Designing a nanobody against an Actinomycetes carrier domain-containing protein

How does a binder cover a surface where acidic side chains lie next to hydrophobic ones? Burying a hydrocarbon is usually favorable, but taking water away from a carboxylate is costly unless a polar partner replaces it. A largely helical site on our target, a carrier domain-containing protein from Actinomycetes, poses this problem for a nanobody (VHH).

Target sequence: MDEHSVPDVLETVRGSIVTVVPEIGPAEVTREASMADLGCNSIDRAEVIALTLERLGISVPVAEFQGLPDIGSLVDLLRKHL

Starting nanobody: QVQLQESGGGLVQPGGSLRLSCTASESVDKIFIEGWYRQISGKERELVARIEVEDGKTDYSDSVKGRFTITRDNTKNTVYLQMNSLKRGDTAVYYCNALIISDGYLKGIWGQGTQVTVSS

Backbone model:
Amino acid sequence: MDEHSVPDVLETVRGSIVTVVPEIGPAEVTREASMADLGCNSIDRAEVIALTLERLGISVPVAEFQGLPDIGSLVDLLRKHL
Amino acid sequence: QVQLQESGGGLVQPGGSLRLSCTASESVDKIFIEGWYRQISGKERELVARIEVEDGKTDYSDSVKGRFTITRDNTKNTVYLQMNSLKRGDTAVYYCNALIISDGYLKGIWGQGTQVTVSS
């Protein structure tokens, strides 16, 4: 039984999305989804990022957030900064 | 270092009003969004209201629409939450937060929280 753990970045992003926009069901948050298609406006997306960075305890250069097409790409970006 | 300081919490009767304020301790490179979240005891932190600093767009949770108003005084780097028609279900710790740029890094920062208690 493995006791080692790595932060589950996708789960953290999912929790952040549901916190910011509670109308979104957790099961809708997949790597292939985009926050825009889930109903997140630009304010929602920025708040999800802010909450997720806090929960992960990391800082990410602002330029790196440009051009992310989906939640999977966001998760992959955040993992690089752990 | 930038810190957020909340004030204005307290004890109020149902139907009453409170005004929360949140002031950044020092200048920041840029603030994109400021907002208020709350944590009702035993629940996860939830959005209350937020404002996009550059264009003034606001967003509110359904539970507070029509009762709460977020505003910002850009000259004082202060965001306010006017809370009217308070209900017992509004009892929570209210946190100010901001999404900022500091030294080229995107950061989310949070205040320490201020208690709001709605009770007769």

All structures and binding effects described here come from prediction rather than measurement. Residues are numbered sequentially along each chain, not by an antibody scheme.

In the starting model, binder I33, R50 and E52 gather around target I43, while binder R50 and Y37 pair with target D44 and E47, respectively. CDR3 lies across hydrophobic helix residues and runs beside the target's S59–P61 loop. Framework W110 meets target L51 and E54. Each trial makes one mutation in the baseline, meaning the best design so far.

Trial 1. L99→V shortens a CDR3 side chain that rests on target A46 and A50. The variant is predicted to bind about as well as the baseline. Valine touches target E47 and A50, so a smaller aliphatic group seems to trade one contact for another. Leucine stays.

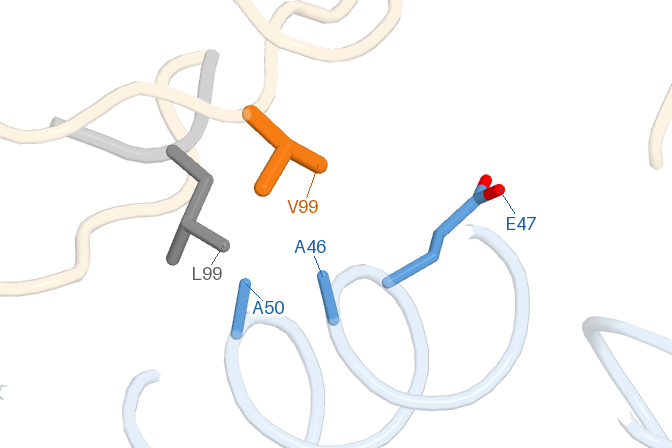
L99→V beside target A46, E47 and A50, with the old side chain gray, the new one orange and target residues blue. Only one of the repeated predictions is pictured each time, with dashes for its possible hydrogen bonds; the text follows the consensus of the predictions, so the two can differ.

Trial 2. L106→G removes a CDR3 side chain nestled against target L53, V62 and F65, at a position whose backbone hydrogen-bonds to target V60. This is likely a large setback. No reliable binding pose emerges. Glycine presumably leaves the hydrophobic patch uncovered and loosens the backbone that pairs with the target.

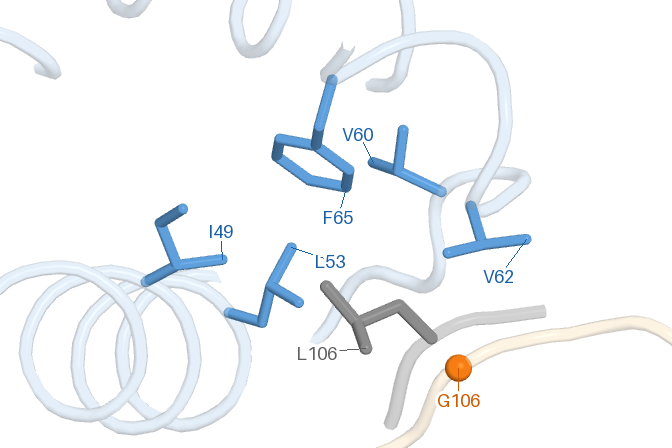
L106→G laid onto the baseline pose, with target I49, L53, V60, V62 and F65.

Trial 3. R50→W replaces a CDR2 arginine that lies against target I43 and forms a salt bridge with target D44. Introduced into this binder, it is predicted to be roughly neutral. Tryptophan contacts target I43 and E47, binder K57 and K107 reach target I43 and S59, respectively, and binder D59 no longer sits near the like charge of target D44. These gains may offset the lost salt bridge. Arginine is retained.

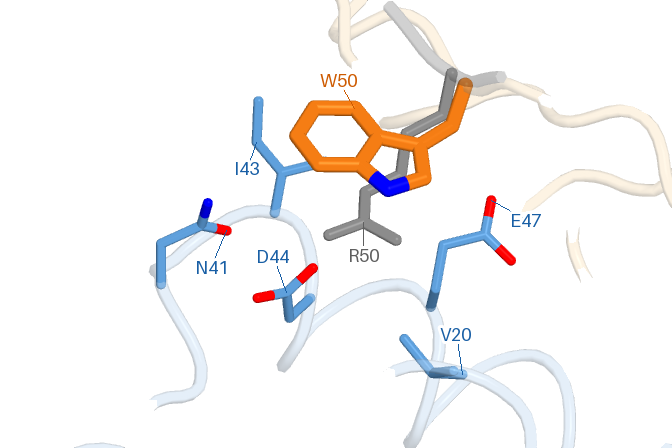
R50→W with target V20, N41, I43, D44 and E47.

Trial 4. R50→P puts proline in place of the same partner of target I43 and D44. The variant is a weaker binder than the baseline in the prediction, and its placement is uncertain. Proline offers neither arginine's charge nor tryptophan's broad surface, and it may distort the binder's strand.

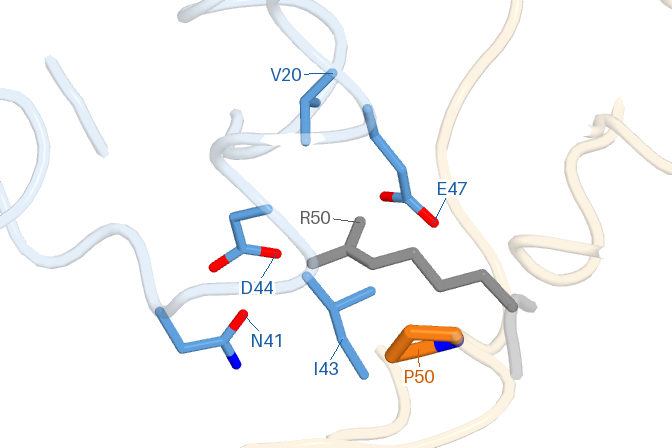
R50→P with target V20, N41, I43, D44 and E47.

Trial 5. G104→M adds a side chain where the CDR3 backbone hydrogen-bonds to the backbone of target V62. The mutation is likely a setback. The model settles on no dependable arrangement. Glycine can adopt backbone angles that strain other residues, and the loop may need that freedom here.

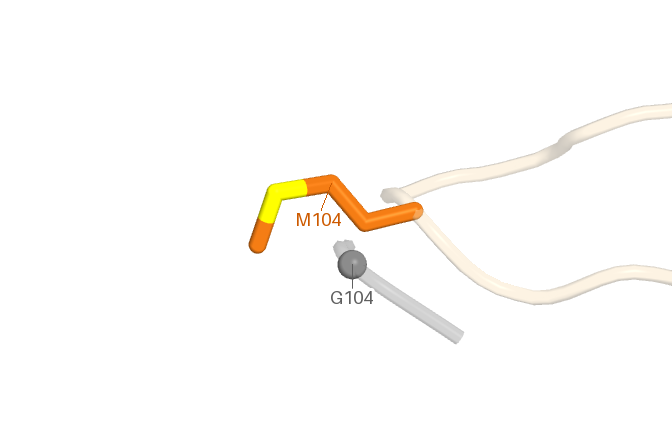
G104→M, with no target residue near enough to be drawn.

Trial 6. N97→P alters a residue at the base of CDR3 that only grazes target E47. In this binder, it is expected to impair binding. The complex cannot be modelled with confidence. Since the original contact is so slight, the cost may be structural: proline lacks the amide hydrogen used in strand pairing.

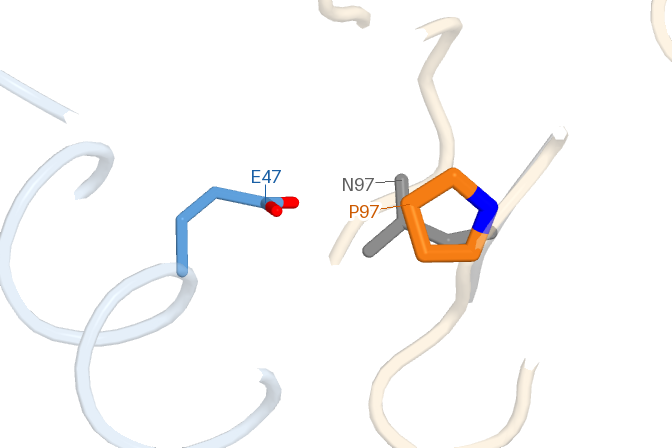
N97→P near target E47.

Trial 7. I33→Y places a phenol ring at a CDR1 position that touches target I43. The variant is predicted to be a stronger binder and becomes the baseline. Tyrosine keeps that contact and also lies against target E47, hydrogen-bonding to it. A ring tipped with a hydroxyl plausibly suits this boundary between hydrocarbon and acid. The pose also shifts: binder L106 reaches target A46, binder Y37 loses its hydrogen bond to target E47, and binder R50 leaves target I43 and D44, now forming its salt bridge with E47.

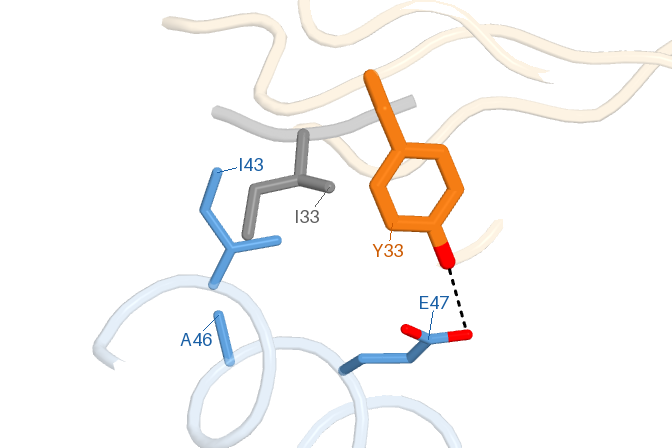
I33→Y with target I43, A46 and E47.

Trial 8. L99→M changes the CDR3 leucine, which in the new baseline sits on target A46 and E47. It is likely a major setback. No trustworthy pose is found. Methionine is also hydrophobic, so its extra length and flexibility are the more probable liabilities against this helix.

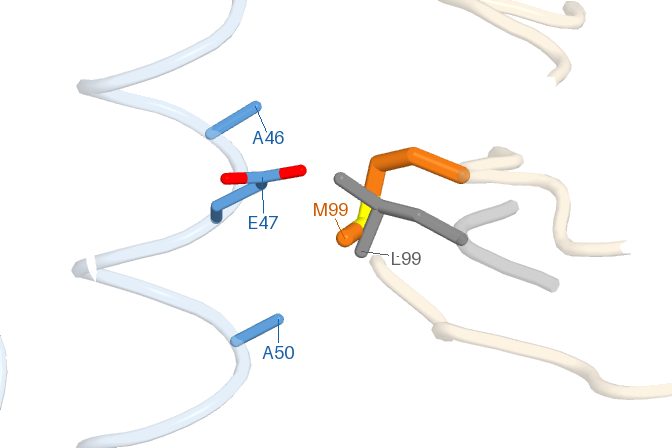
L99→M with target A46, E47 and A50.

Trial 9. K107→Q removes the charge from a CDR3 residue that just brushes target A50. Introduced here, it is a predicted setback for binding. Glutamine makes no lasting target contact, and the pose moves. Binder R50 regains its salt bridge to target D44 and binder L106 meets target L53, but binder F32 and L106 lose target A46, and binder L99 loses target E47. Lysine may help through longer-range attraction to the acidic target, though the contacts do not settle the cause.

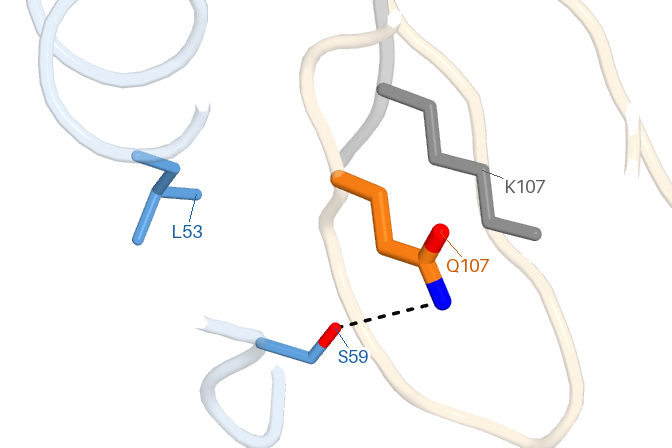
K107→Q with target L53 and S59.

Trial 10. L99→Y brings an aromatic ring to the binder position facing target A46 and E47. The variant is computed to be a much weaker binder than the baseline, with no well-defined pose. The ring probably needs more room than the helix surface allows.

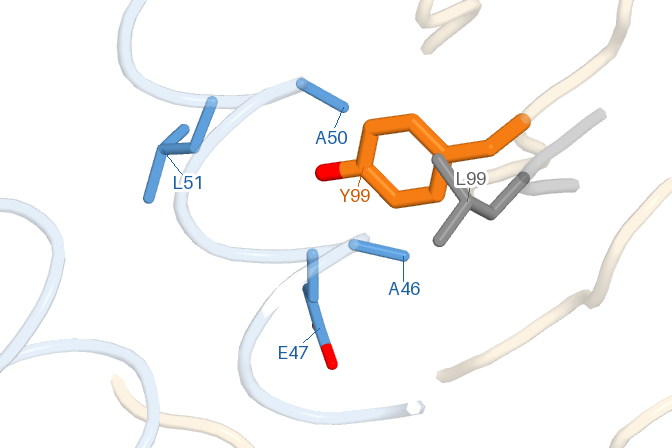
L99→Y with target A46, E47, A50 and L51.

Trial 11. R50→H replaces the binder arginine now salt-bridged to target E47. This is likely a severe setback. The binding geometry is left unresolved. Histidine is shorter and mostly uncharged at neutral pH, so it presumably cannot maintain the ion pair.

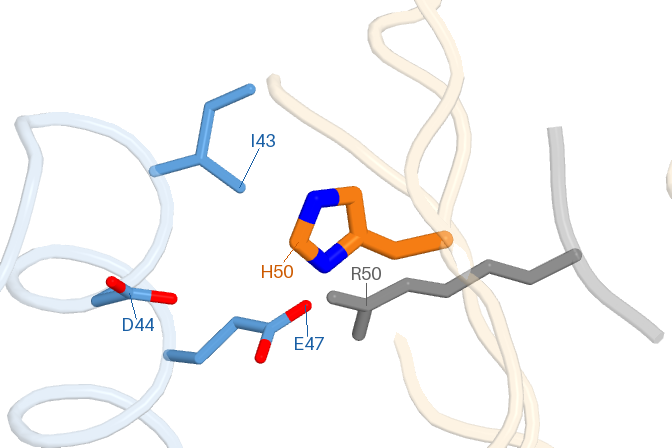
R50→H with target I43, D44 and E47.

Trial 12. R50→L exchanges that same partner of target E47 for a pure hydrocarbon. In this binder, it is predicted to weaken binding, and again no pose is convincing. Leucine cannot compensate a carboxylate. Tryptophan's earlier tolerance may reflect its larger surface, or the different pose before binder Y33 was present.

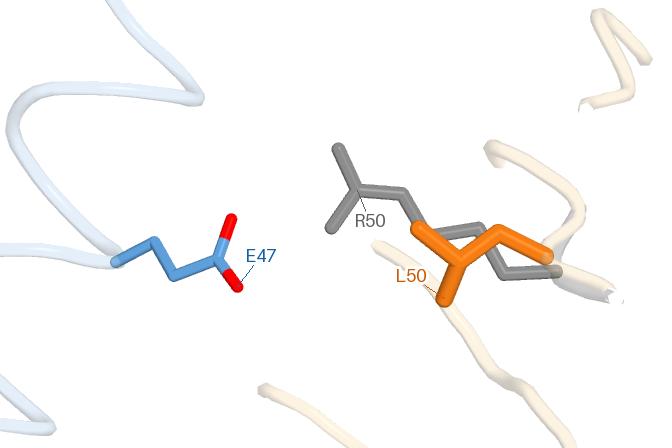
R50→L laid onto the baseline pose, with target E47.

Trial 13. L99→H substitutes a polar ring for the binder leucine over target A46 and E47. The variant is expected to bind far more weakly than the baseline. Its position on the target is unclear. Histidine may both fit poorly and bury polar atoms without suitable partners.

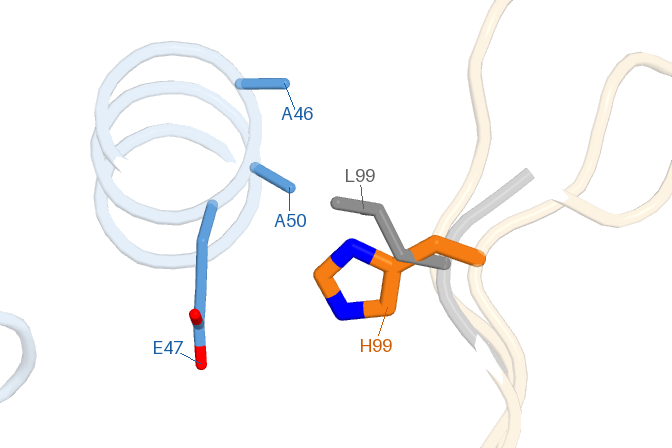
L99→H laid onto the baseline pose, with target A46, E47 and A50.

Trial 14. Y33→W enlarges the CDR1 ring that touches target I43 and hydrogen-bonds to target E47. The mutation is likely a setback. Tryptophan lies on target A46, E47 and A50, without the I43 contact or the hydrogen bond. Binder L99 moves from target E47 to A50, and binder L106 loses target A46. Tyrosine's advantage therefore seems to come from its shape and hydroxyl more than from aromatic bulk.

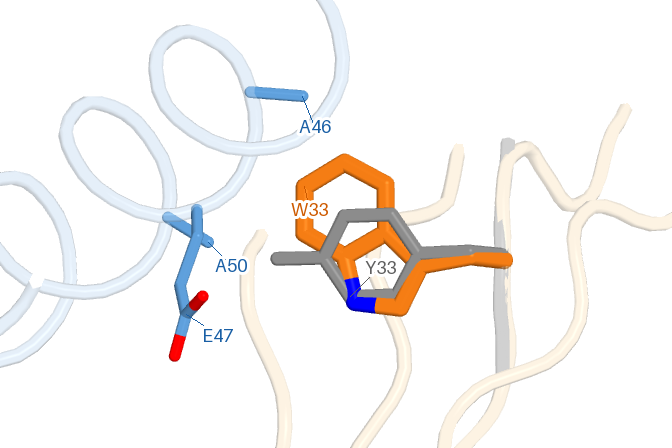
Y33→W with target A46, E47 and A50, the old binder laid onto the new pose.

Trial 15. L106→W enlarges a CDR3 residue that now contacts target A46, I49 and A50. Introduced into this binder, it is a large predicted loss for binding. No credible complex results. Taken with the glycine variant, this suggests a space that needs filling but cannot hold an indole.

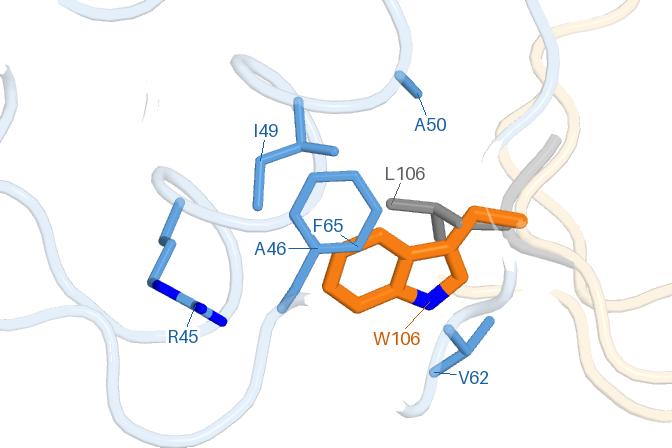
L106→W with target R45, A46, I49, A50, V62 and F65.

Trial 16. Y105→G strips away the CDR3 ring lying along target S59, V60 and P61. The variant is modelled as a much weaker binder, and it cannot be placed reliably. Aromatic rings pack well against proline, and glycine probably sacrifices that surface while making CDR3 more flexible.

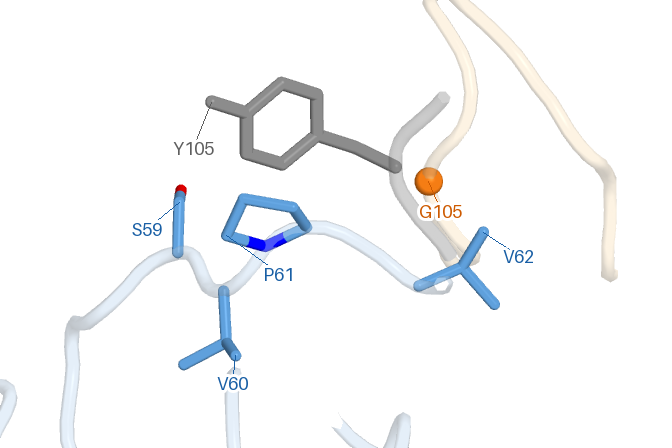
Y105→G laid onto the baseline pose, with target S59, V60, P61 and V62.

Trial 17. L99→K puts a positive charge where the binder leucine meets target A46 and E47. This is likely a large setback. No clear pose supports a salt bridge, despite the nearby acid. Fitting a long, charged side chain into a close, mostly nonpolar contact presumably costs more than any attraction repays.

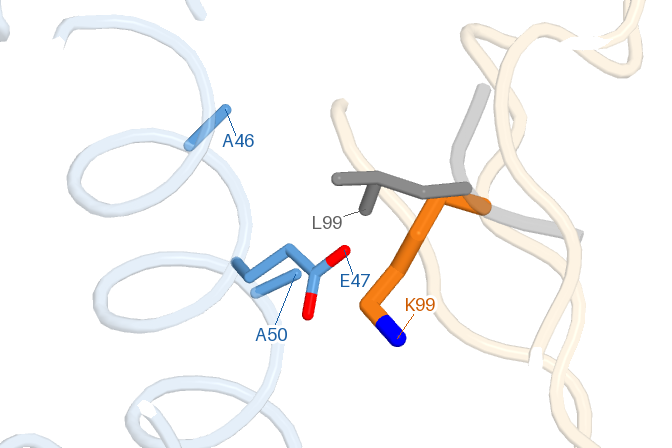
L99→K with target A46, E47 and A50.

Trial 18. I101→V trims one carbon from a CDR3 residue touching target V62. In this binder, it is predicted to improve binding greatly, and it joins Y33 in the baseline. Valine still touches target V62, but the pose shifts. Binder Y33 gains target A46, binder Y37 recovers its hydrogen bond to target E47, and binder R50 returns to target I43. Meanwhile binder F32 and L106 leave target A46, and binder L99 leaves target E47. The local contact does not explain the gain; perhaps the smaller side chain lets the whole interface seat better.

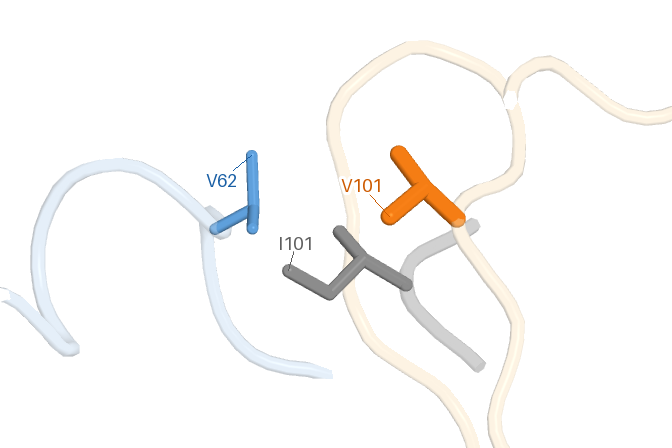
I101→V with target V62, the old binder laid onto the new pose.

Trial 19. E34→S replaces an acidic CDR1 residue that has no persistent target contact. The variant is predicted to be a stronger binder than the baseline, and the mutation is kept. Serine has no persistent contact either, although binder Y37 now also packs against target E47. Removing a negative charge may ease repulsion from the acidic site or let neighbors settle, but the contacts establish neither.

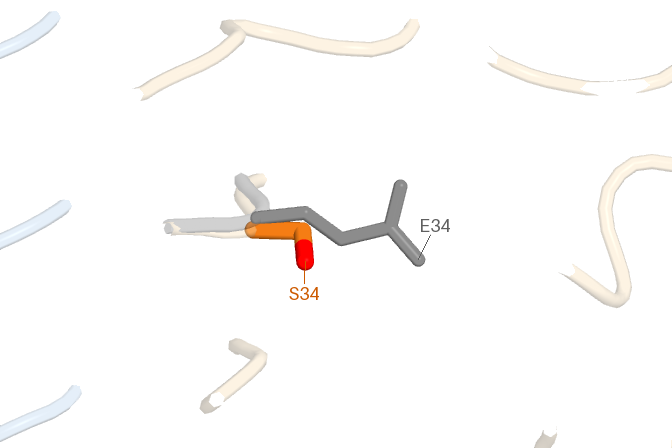
E34→S, with no target residue near enough to be drawn.

The best design overall carries I33→Y, E34→S and I101→V. It has a confidently modelled interface and is predicted to bind far better than the starting nanobody.

Final nanobody: QVQLQESGGGLVQPGGSLRLSCTASESVDKIFYSGWYRQISGKERELVARIEVEDGKTDYSDSVKGRFTITRDNTKNTVYLQMNSLKRGDTAVYYCNALIVSDGYLKGIWGQGTQVTVSS

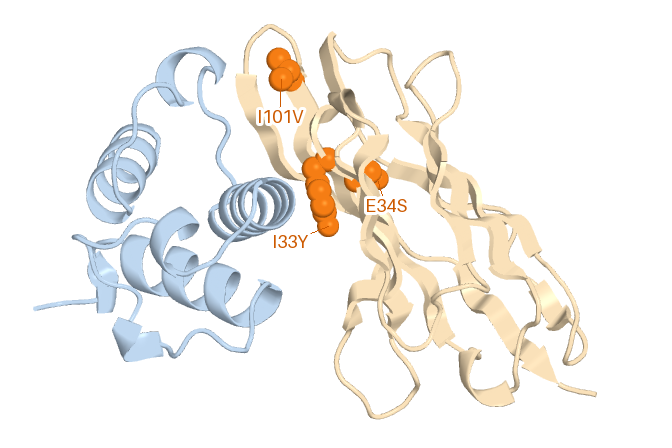
The whole final complex, with the target pale blue, the binder pale orange and the side chains that differ from the start as orange spheres.

What does this target want from a binder? Around target I43, D44 and E47, the predictions favor side chains that combine packing surface with a polar tip. At binder position 33, tyrosine does better than isoleucine or tryptophan. In the final model it covers target I43, A46 and E47, while binder Y37 supplies the hydrogen bond to E47 and binder R50 bridges both acids. Proline, histidine and leucine are disfavored in place of that arginine, and tryptophan merely matches it in the starting design.

Along the hydrophobic patch and adjoining loop, the predictions favor a closely sized CDR3. That means a compact, branched aliphatic residue at binder position 99, valine at 101 against target V62, tyrosine at 105 along target S59–P61, and leucine at 106 against target L53 and F65. The backbones of binder G104 and L106 pair with target V62 and V60, respectively. Binder F32, E52 and W110 complete the interface, though no trial tests them.

The predictions argue against long, aromatic or charged residues at binder position 99, glycine at 105 or 106, tryptophan at 106, methionine at 104 and proline at 97. Outside the main contacts, they favor serine over glutamate at binder position 34 and lysine over glutamine at 107, both consistent with keeping the binder less negative near this acidic surface.